The target was thioredoxin, with this sequence: MAVVELNKESFQKTVTGSDFVIVDFWAPWCGPCRSFAPTYEKVSDDHPNIIFAKVNTEEEREIAQYFQIRSIPTLMIFRENVIIFNQPGALPEGSFRELVQKAGELDMVEVHKQIKEENNST

The starting antibody Fv, numbered sequentially along each chain, was: VH: QVQLVQSGAEVKKPGASVKVSCKAFGYIFELYMIHWVRQAPGQGLEWVGWIQPFIGDTRYAQKFQGRVTMTRDTSISTAYMELSRLRSDDTAVYYCARPLNLFQEDVLAYWGQGTMVTVSS VL: DIQMTQSPSSVSASVGDRVTIACQASQSVGSLLNWYQQRPGKAPQLLIYKASTLQSGVPSRFSGSGSGTDFTLTINSLQPEDFATYYCQQTQSYPTTFGGGTKLEIK

Here is the predicted structure of the unmutated complex.
């Protein structure tokens, strides 16, 4: 599946419209971001049922501020419209493939319960 | 209830290694980082690093790079910190801590009871 | 690395007093500043995050303020259980760093 570029108008629709969305927060000046992009695209080809997206933080400052992006690249994973992974830094291909597999295997009933409890405490 | 329970106190000689454990209860272990923070006697807090149990990725403070290894065993919801080539100035209480939530990954809301590591000749 | 400087290093106060503790960063951390309380022999406990947001269960007599490089923790109407050491922490960049602590003692 081709990597989808998101902006302010498309971000929420994409995240709420799919049960599995991965987002690469990046910028054109970021060397590590450019080095990770081929790996991100390669893994996306093996997962046609997952949305692999990217957000240019230079162009989408409001999105970056909302998610408190303080370093790039940052990988974020949404399952069923909730964040289940938020980590600065790129990953080697093997680690990224493992992450994608494990994110798909999560018991989302338990995850929703956990996140609901956290929203009451934040 | 979120709880972190650490292994007992250790006494080591200079040059040895120590491995401290941190067992997690009451939440989905692999979703949240485990931070390690140490406190020398009568001193303040010093961040050692974190491990992300989901995939085992780590980040270490530069001063510990090359001497610290953080690992986890997701089957028993346990994180580990191993510090090698111990020196007397590594004597400290070592804490594990979990973030408040997935947005505030560096806000340390839940702490283990601490593990005293004493390095003496 | 971002250095965090707390002042004073210790303060003596009476029950009922208002106490302020300062924390200064060597460069801007925005609002990414947390406060912890540590009683003797205990692990630190989170009081405040994002400079001014009270953690669940923390009494309203605690408040935080500031942004950029200068931050303040205020305790209104000091209680006996508030005698402890207080640490600030910046989370803007790695390594996350703590202030040297402020020990609050009973007068």
């Amino acid at each position: 599946m081709a990597v989808v570029e998101l902006n302010k108008e498309s971000f929420q629709k994409t995240v709420t419209g799919s049960d599995f969305v991965i987002v690469d927060f990046w910028a054109p000046w970021c060397g590590p971001c450019r080095s990770f992009a081929p790996t991100y695209e390669k893994v996306s080809d093996d997962h046609p049922n997952i949305i692999f997206a990217k957000v240019n933080t230079e162009e989408e400052r409001e999105i970056a501020q909302y998610f408190q992006i303080r370093s790039i690249p940052t990988l974020m994973i949404f399952r069923e419209n909730v964040i289940i992974f938020n980590q600065p830094g790129a990953l080697p291909e093997g680690s990224f493939r493992e992450l994608v597999q494990k994110a798909g295997e999560l018991d989302m009933v338990e995850v929703h319960k956990q996140i609901k409890e956290e929203n009451n405490s934040t | 209830q979120v709880q972190l329970v650490q292994s007992g106190a250790e006494v080591k000689k200079p040059g040895a290694s120590v491995k401290v454990s941190c067992k997690a209860f009451g939440y989905i272990f692999e979703l949240y980082m485990i931070h390690w923070v140490r406190q020398a006697p009568g001193q303040g807090l010093e961040w050692v690093g974190w491990i992300q149990p989901f995939i085992g990725d780590t980040r270490y403070a530069q001063k510990f790079q090359g001497r610290v290894t953080m690992t986890r065993d997701t089957s028993i919801s346990t994180a580990y910190m191993e510090l090698s080539r111990l020196r007397s100035d590594d004597t400290a209480v070592y804490y594990c801590a979990r973030p408040l939530n997935l947005f505030q990954e560096d806000v340390l809301a839940y702490w283990g009871q601490g593990t005293m590591v004493t390095v003496s000749s | 690395d971002i250095q965090m400087t707390q002042s004073p290093s210790s303060v003596s106060a009476s029950v009922g007093d208002r106490v302020t503790i300062a924390c200064q960063a060597s460069q801007s951390v925005g609002s990414l500043l947390n406060w912890y309380q540590q009683r003797p022999g205990k692990a630190p406990q989170l009081l405040i995050y994002k400079a001014s947001t009270l953690q669940s269960g923390v009494p309203s007599r605690f408040s935080g303020s500031g942004s950029g490089t200068d931050f303040t923790l205020t305790i209104n109407s000091l209680q006996p259980e508030d005698f402890a050491t207080y640490y600030c922490q910046q989370t803007q960049s790695y390594p996350t760093t703590f202030g040297g602590g402020t020990k609050l003692e009973i007068k």

All structures and binding effects described here were predicted by computation, and none was measured in an experiment.

## Heavy-chain Leu31→Asn

In the starting design, heavy-chain Leu31 in CDR-H1 rested against the target's Leu106. Swapping it for asparagine was strongly disfavored by the calculation. The variant could not be placed reliably on the target, so its contacts were unknown. Asparagine is close to leucine in size but polar, and the loss of a hydrophobic pairing was the likely cost.

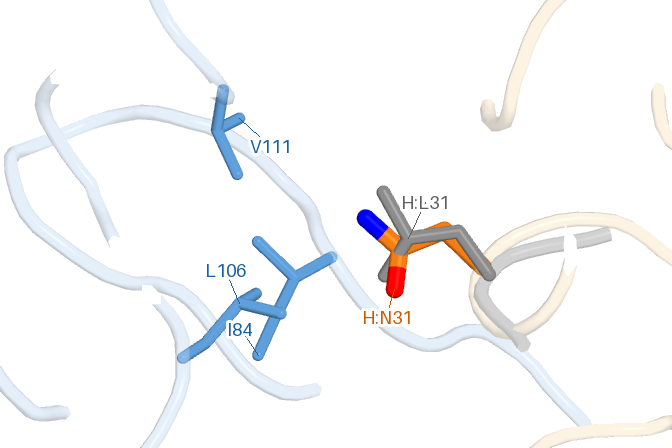
Heavy-chain Leu31→Asn, with the old side chain in gray, the new one in orange, and the target's Ile84, Leu106 and Val111 in blue. Throughout, dashed lines are the polar contacts of just the one model drawn; the description keeps to bonds found in a majority of the models.

## Heavy-chain Leu102→Pro

The next variant put proline in place of heavy-chain Leu102, a CDR-H3 residue whose backbone hydrogen-bonded to the target's Asn86. It came out behind the starting design in the prediction. The backbone bond survived, and heavy-chain Glu105 gained a hydrogen bond to the same asparagine, while heavy-chain Tyr32 lost one to the target's Glu118. That trade did not clearly explain the result, though proline's short, rigid ring may have suited the loop less well than leucine.

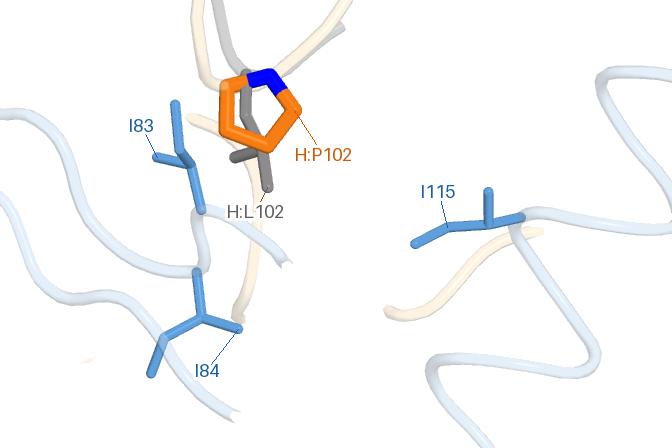
Heavy-chain Leu102→Pro beside the target's Ile83, Ile84 and Ile115.

## Heavy-chain Phe54→Met

Heavy-chain Phe54 in CDR-H2 lay among the target's Phe85, Leu99, Lys102, Ala103 and Leu106, with a backbone hydrogen bond to that lysine. The calculation favored methionine here, and this variant became the best design so far.

Methionine itself packed only against the target's Lys102, but contacts appeared elsewhere: heavy-chain Leu31, Ile55 and Leu102 reached the target's Ile84, Glu98 and Ile83, respectively. Replacing a rigid ring with a slimmer, flexible chain may have let the surrounding loops settle more closely. A residue can touch a great deal of the target and still hinder its neighbors.

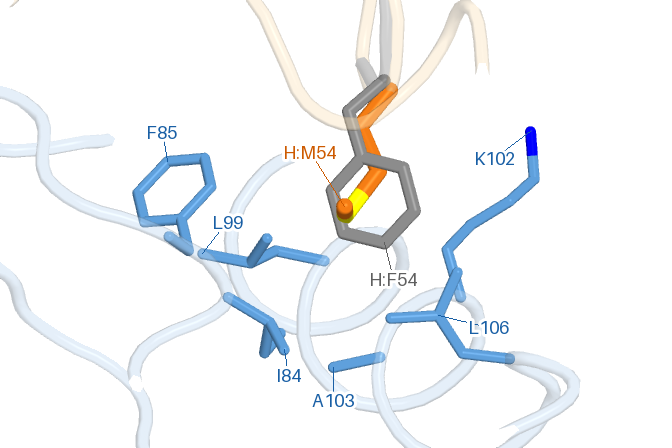
Heavy-chain Phe54→Met among the target's Ile84, Phe85, Leu99, Lys102, Ala103 and Leu106.

## Heavy-chain Ile28→Thr

With heavy-chain Met54 carried forward, threonine replaced heavy-chain Ile28 in CDR-H1. The isoleucine had lain along a target helix at Glu110, Val111 and Gln114, and its backbone had hydrogen-bonded to the glutamine. The prediction put this variant behind the best design so far. Threonine kept the backbone bond but lost the packing. It branches like isoleucine, yet was probably too short and polar to cover the valine and the carbon stretches of the nearby side chains.

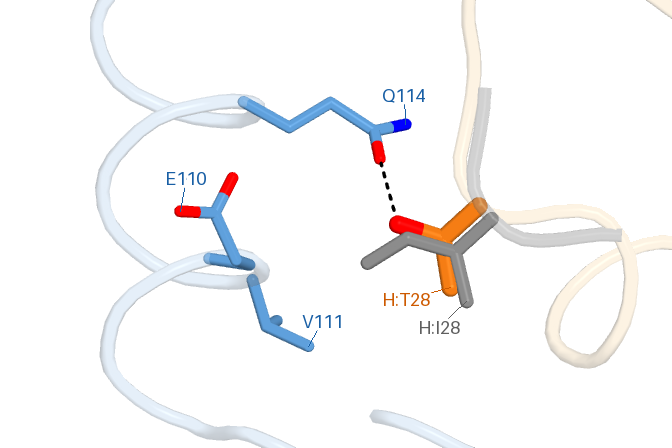
Heavy-chain Ile28→Thr next to the target's Glu110, Val111 and Gln114.

## Heavy-chain Ile28→Ala

Another swap trimmed heavy-chain Ile28, the partner of the target's Glu110, Val111 and Gln114, down to alanine. This was computed to be unfavorable. Alanine only grazed the target's Gln114. Heavy-chain Leu31 exchanged the target's Ile84 for Val111, and heavy-chain Met54 reached the target's Leu106, apparently without making up the difference. Together with the threonine result, this suggested that the helix face needed a sizeable nonpolar side chain.

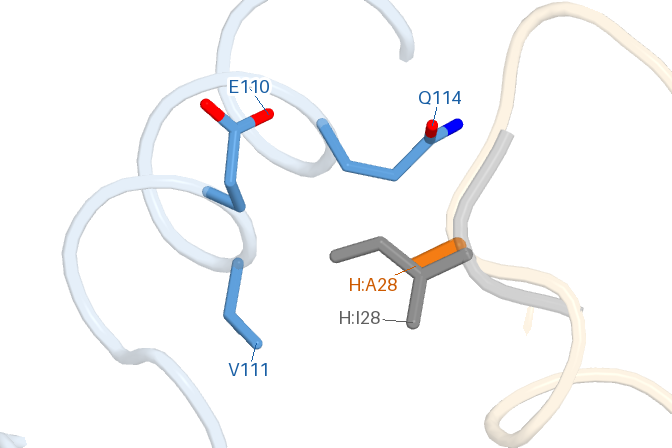
Heavy-chain Ile28→Ala facing the target's Glu110, Val111 and Gln114.

## Heavy-chain Ile55→Asn

Heavy-chain Ile55 in CDR-H2 sat against the target's Leu91, Glu98 and Leu99. With asparagine in its place, the design came out far behind in the prediction. The new residue retained only the target's Leu99, and heavy-chain Leu31 lost its contact with the target's Leu106. An amide beside leucines gives up water without receiving hydrogen bonds from their side chains, which probably added to the cost of the lost packing.

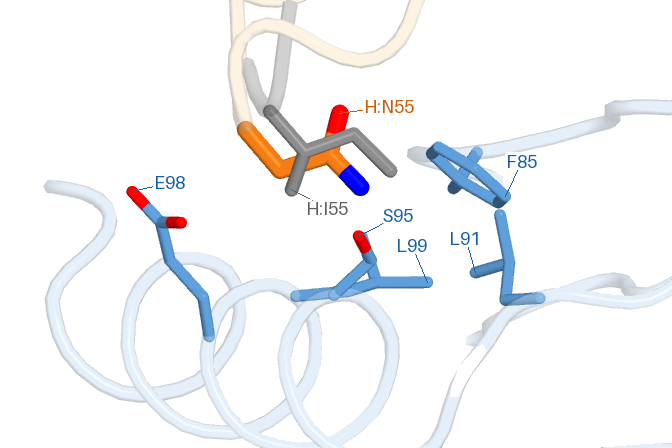
Heavy-chain Ile55→Asn with the target's Phe85, Leu91, Ser95, Glu98 and Leu99.

## Light-chain Gln92→Tyr

Light-chain Gln92 in CDR-L3, which just brushed the target's Arg70, was changed to tyrosine. The calculation showed no real preference, and glutamine stayed. Tyrosine made the same glancing contact. An aromatic ring can stack against arginine, but this position seemed too peripheral to benefit.

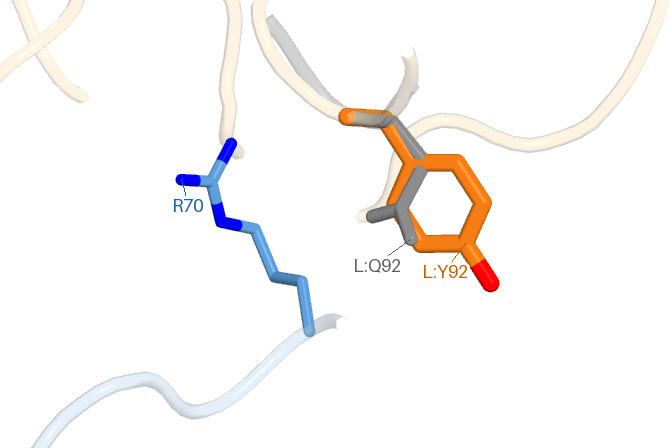
Light-chain Gln92→Tyr near the target's Arg70.

## Heavy-chain Phe103→Asn

In CDR-H3, heavy-chain Phe103 leaned on the target's Phe67 and Ile83. An asparagine variant came out about level with the best design so far and was not kept. Asparagine made only faint contact with the target's Gln68 and Ile83. Since removing the ring had so little predicted effect, its packing may have been offset by an awkward fit.

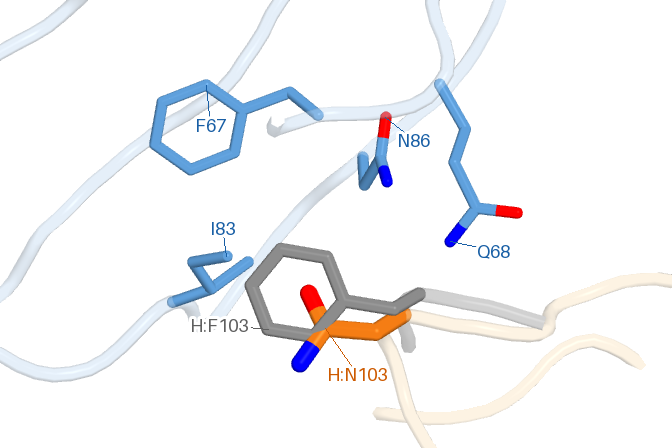
Heavy-chain Phe103→Asn beside the target's Phe67, Gln68, Ile83 and Asn86.

## Heavy-chain Ile55→Arg

Arginine was tried in place of heavy-chain Ile55, which contacted the target's Leu91, Glu98 and Leu99. The swap was computed to be highly unfavorable, and no dependable binding geometry emerged. Although the target's Glu98 might have offered a salt bridge, fitting a long, charged side chain against the leucines was plausibly too costly.

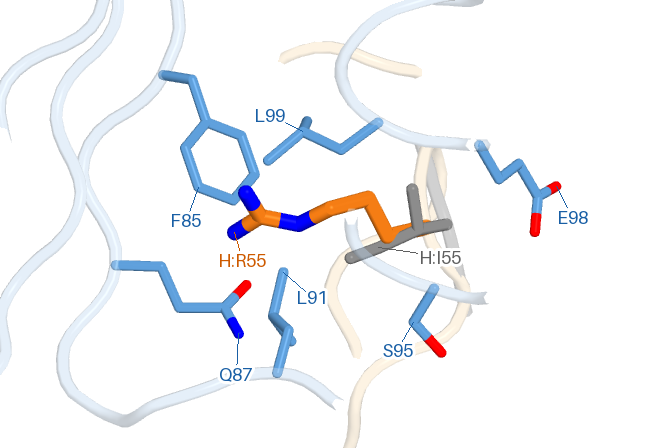
Heavy-chain Ile55→Arg laid onto the earlier design's pose, with the target's Phe85, Gln87, Leu91, Ser95, Glu98 and Leu99.

## Heavy-chain Phe103→Ile

Heavy-chain Phe103, still resting on the target's Phe67 and Ile83, was next swapped for isoleucine. This variant came out ahead in the prediction and became the best design so far, carrying heavy-chain Phe54→Met + Phe103→Ile.

Isoleucine preserved both hydrophobic contacts and added packing against the target's Gln68. A compact, branched side chain probably fitted this surface more comfortably than the ring. That reading also suited the asparagine result, where the bulk was removed but the packing went with it.

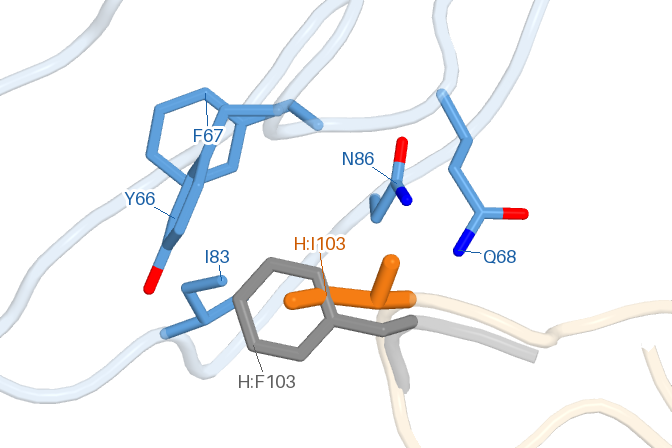
Heavy-chain Phe103→Ile among the target's Tyr66, Phe67, Gln68, Ile83 and Asn86.

## Heavy-chain Tyr32→Pro

Heavy-chain Tyr32 in CDR-H1 hydrogen-bonded to the target's Gln114 and Glu118. Changing it to proline left the prediction essentially unchanged, so tyrosine was retained. Proline had no lasting contact with the target, but the backbone of heavy-chain Gly26 bonded to the target's Gln114, and heavy-chain Ile55 reached the target's Phe85. These gains may have compensated, or the original bonds may have been worth little in competition with water.

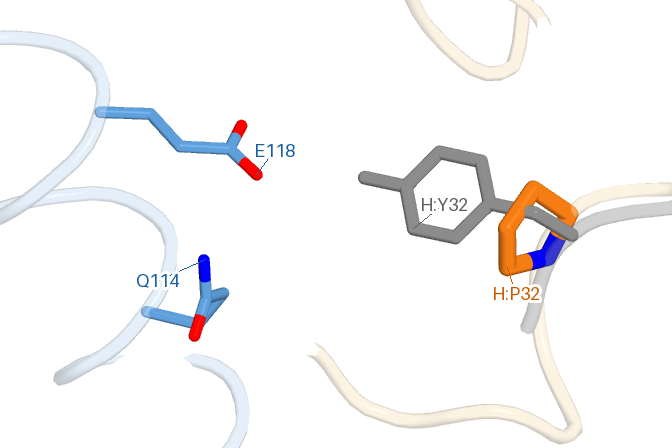
Heavy-chain Tyr32→Pro opposite the target's Gln114 and Glu118.

## Heavy-chain Leu102→Tyr

By this stage, heavy-chain Leu102 lay against Ile83 and Ile84 on a target strand while keeping its backbone bond to the target's Asn86. The calculation heavily disfavored tyrosine at this position.

Tyrosine kept all those contacts, and heavy-chain Leu31 and Ile55 even gained the target's Val111 and Phe85, respectively, so the contacts did not explain the drop. With proline also disfavored, one possibility was that the site depended on leucine's particular size and shape.

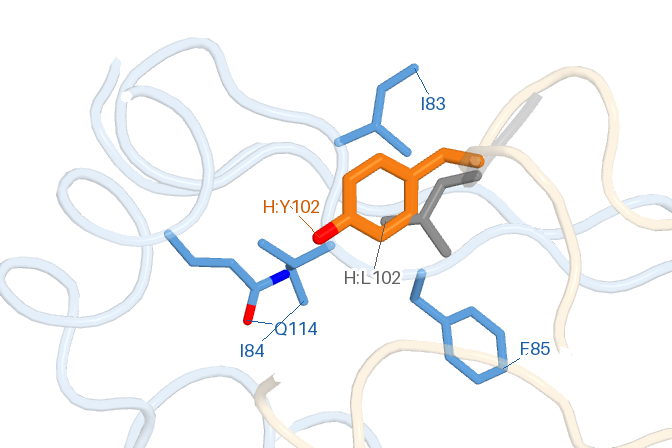
Heavy-chain Leu102→Tyr with the target's Ile83, Ile84, Phe85 and Gln114.

## Heavy-chain Arg59→Gln

Glutamine replaced heavy-chain Arg59, a CDR-H2 residue that only skimmed the target's Pro88. The swap was computed to be roughly neutral and was not adopted. Glutamine found no stable partner on the target. Heavy-chain Leu31 picked up the target's Val111, while light-chain Tyr94 lost the target's Pro88. The positive charge appeared to contribute little.

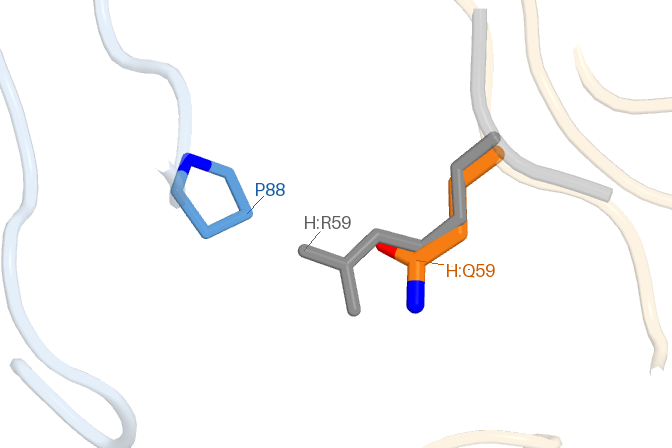
Heavy-chain Arg59→Gln near the target's Pro88.

## Heavy-chain Trp50→His

Heavy-chain Trp50 in CDR-H2 covered Gln87 and Pro88 on the target strand. A histidine variant fell behind the best design so far in the prediction. Histidine made no persistent contact with the target, probably because its smaller, more polar ring could not span the distance that tryptophan's broad indole did.

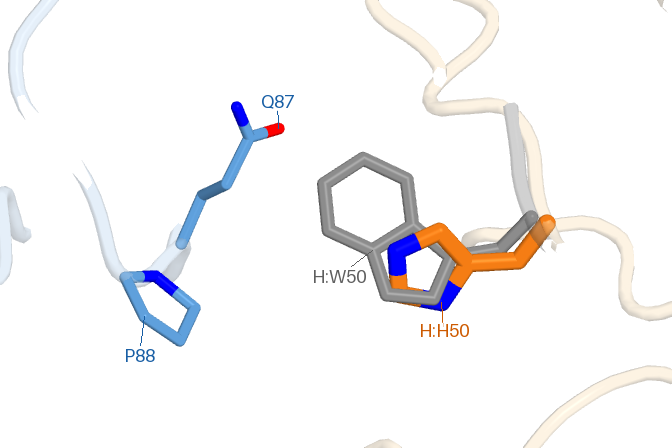
Heavy-chain Trp50→His beside the target's Gln87 and Pro88.

## Heavy-chain Arg59→Ile

Heavy-chain Arg59, with its marginal contact to the target's Pro88, was also changed to isoleucine. The calculation neither favored nor disfavored this, and arginine remained. Isoleucine did not engage the target consistently. Similar outcomes for charged, polar and hydrophobic side chains suggested a tolerant position at the edge of the interface.

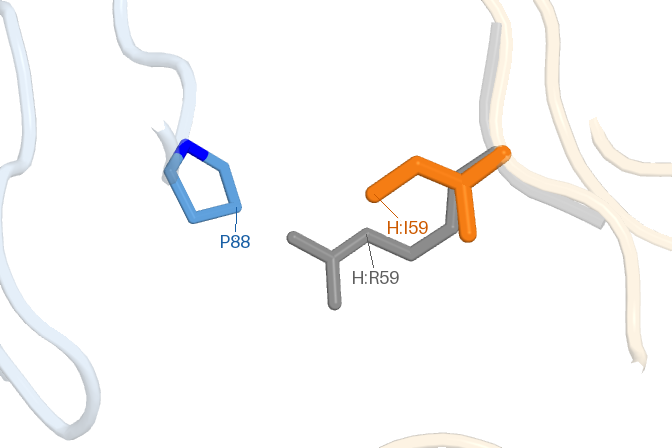
Heavy-chain Arg59→Ile with the target's Pro88.

## Heavy-chain Ile55→Met

This variant put methionine in place of heavy-chain Ile55, against the target's Leu91, Glu98 and Leu99. It was disfavored by the calculation.

Methionine kept the target's Glu98 and Leu99 and reached Phe85 and Ser95, but gave up Leu91. Heavy-chain Met54 gained a backbone bond to the target's Lys102, and heavy-chain Leu31 gained the target's Val111. Meanwhile, heavy-chain Tyr32 lost its bond to the target's Glu118, and light-chain Tyr94 left the target's Pro88. Alongside the asparagine and arginine results, this implied that hydrophobicity mattered most here, with isoleucine's branched shape adding something further.

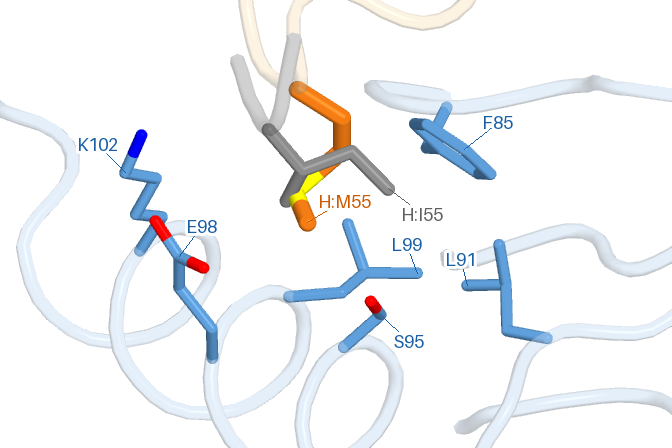
Heavy-chain Ile55→Met among the target's Phe85, Leu91, Ser95, Glu98, Leu99 and Lys102.

## Heavy-chain Glu105→Ile

Heavy-chain Glu105 in CDR-H3 had formed a salt bridge with the target's Arg70 in the starting design, but by now it only grazed the target's Asn86 and Gln87. Swapping it for isoleucine was computed to be favorable, and the change was kept.

Isoleucine packed against the target's Asn86 and Pro88, although heavy-chain Tyr32 lost its bond to the target's Glu118. The likely gain came from replacing a charge that no longer had a partner with a nonpolar side chain able to rest on the strand.

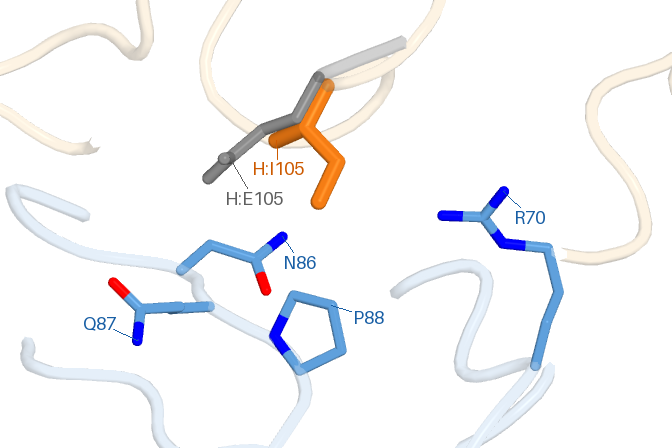
Heavy-chain Glu105→Ile next to the target's Arg70, Asn86, Gln87 and Pro88.

## What the predictions favored

The best design overall carried heavy-chain Phe54→Met + Phe103→Ile + Glu105→Ile. It came out far ahead of the starting design in the prediction, with a confidently modelled interface.

Its sequence was: VH: QVQLVQSGAEVKKPGASVKVSCKAFGYIFELYMIHWVRQAPGQGLEWVGWIQPMIGDTRYAQKFQGRVTMTRDTSISTAYMELSRLRSDDTAVYYCARPLNLIQIDVLAYWGQGTMVTVSS VL: DIQMTQSPSSVSASVGDRVTIACQASQSVGSLLNWYQQRPGKAPQLLIYKASTLQSGVPSRFSGSGSGTDFTLTINSLQPEDFATYYCQQTQSYPTTFGGGTKLEIK

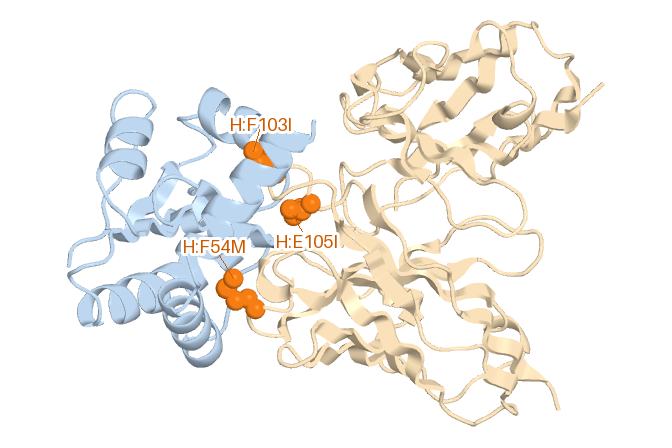
The whole final complex, with the target in pale blue, the binder in pale orange, and side chains that differ from the start as orange spheres.

The predictions favored well-fitted nonpolar side chains along the target's strand from Ile83 to Pro88: leucine at heavy-chain 102, isoleucine at heavy-chain 103 and 105, and the large ring of heavy-chain Trp50. On the neighboring helices and loops, they favored aliphatic residues at heavy-chain Ile28, Leu31 and Ile55, and flexible methionine over phenylalanine at heavy-chain 54.

The final model also had a hydrogen bond from heavy-chain Asp57 to the target's Gln87, and held the target's Arg70 through a salt bridge with heavy-chain Asp106 and a backbone bond from light-chain Thr91, though no variant tested these. Heavy-chain 32 and 59 and light-chain 92 tolerated the swaps tried.

The changes to avoid, by these calculations, were shrinking heavy-chain Ile28 or Trp50, putting a polar residue at heavy-chain 31, replacing heavy-chain Ile55 with a polar, charged or unbranched one, and placing proline or tyrosine at heavy-chain 102. Matching a side chain's shape and polarity to its patch of the target appeared to matter more than simply adding contacts.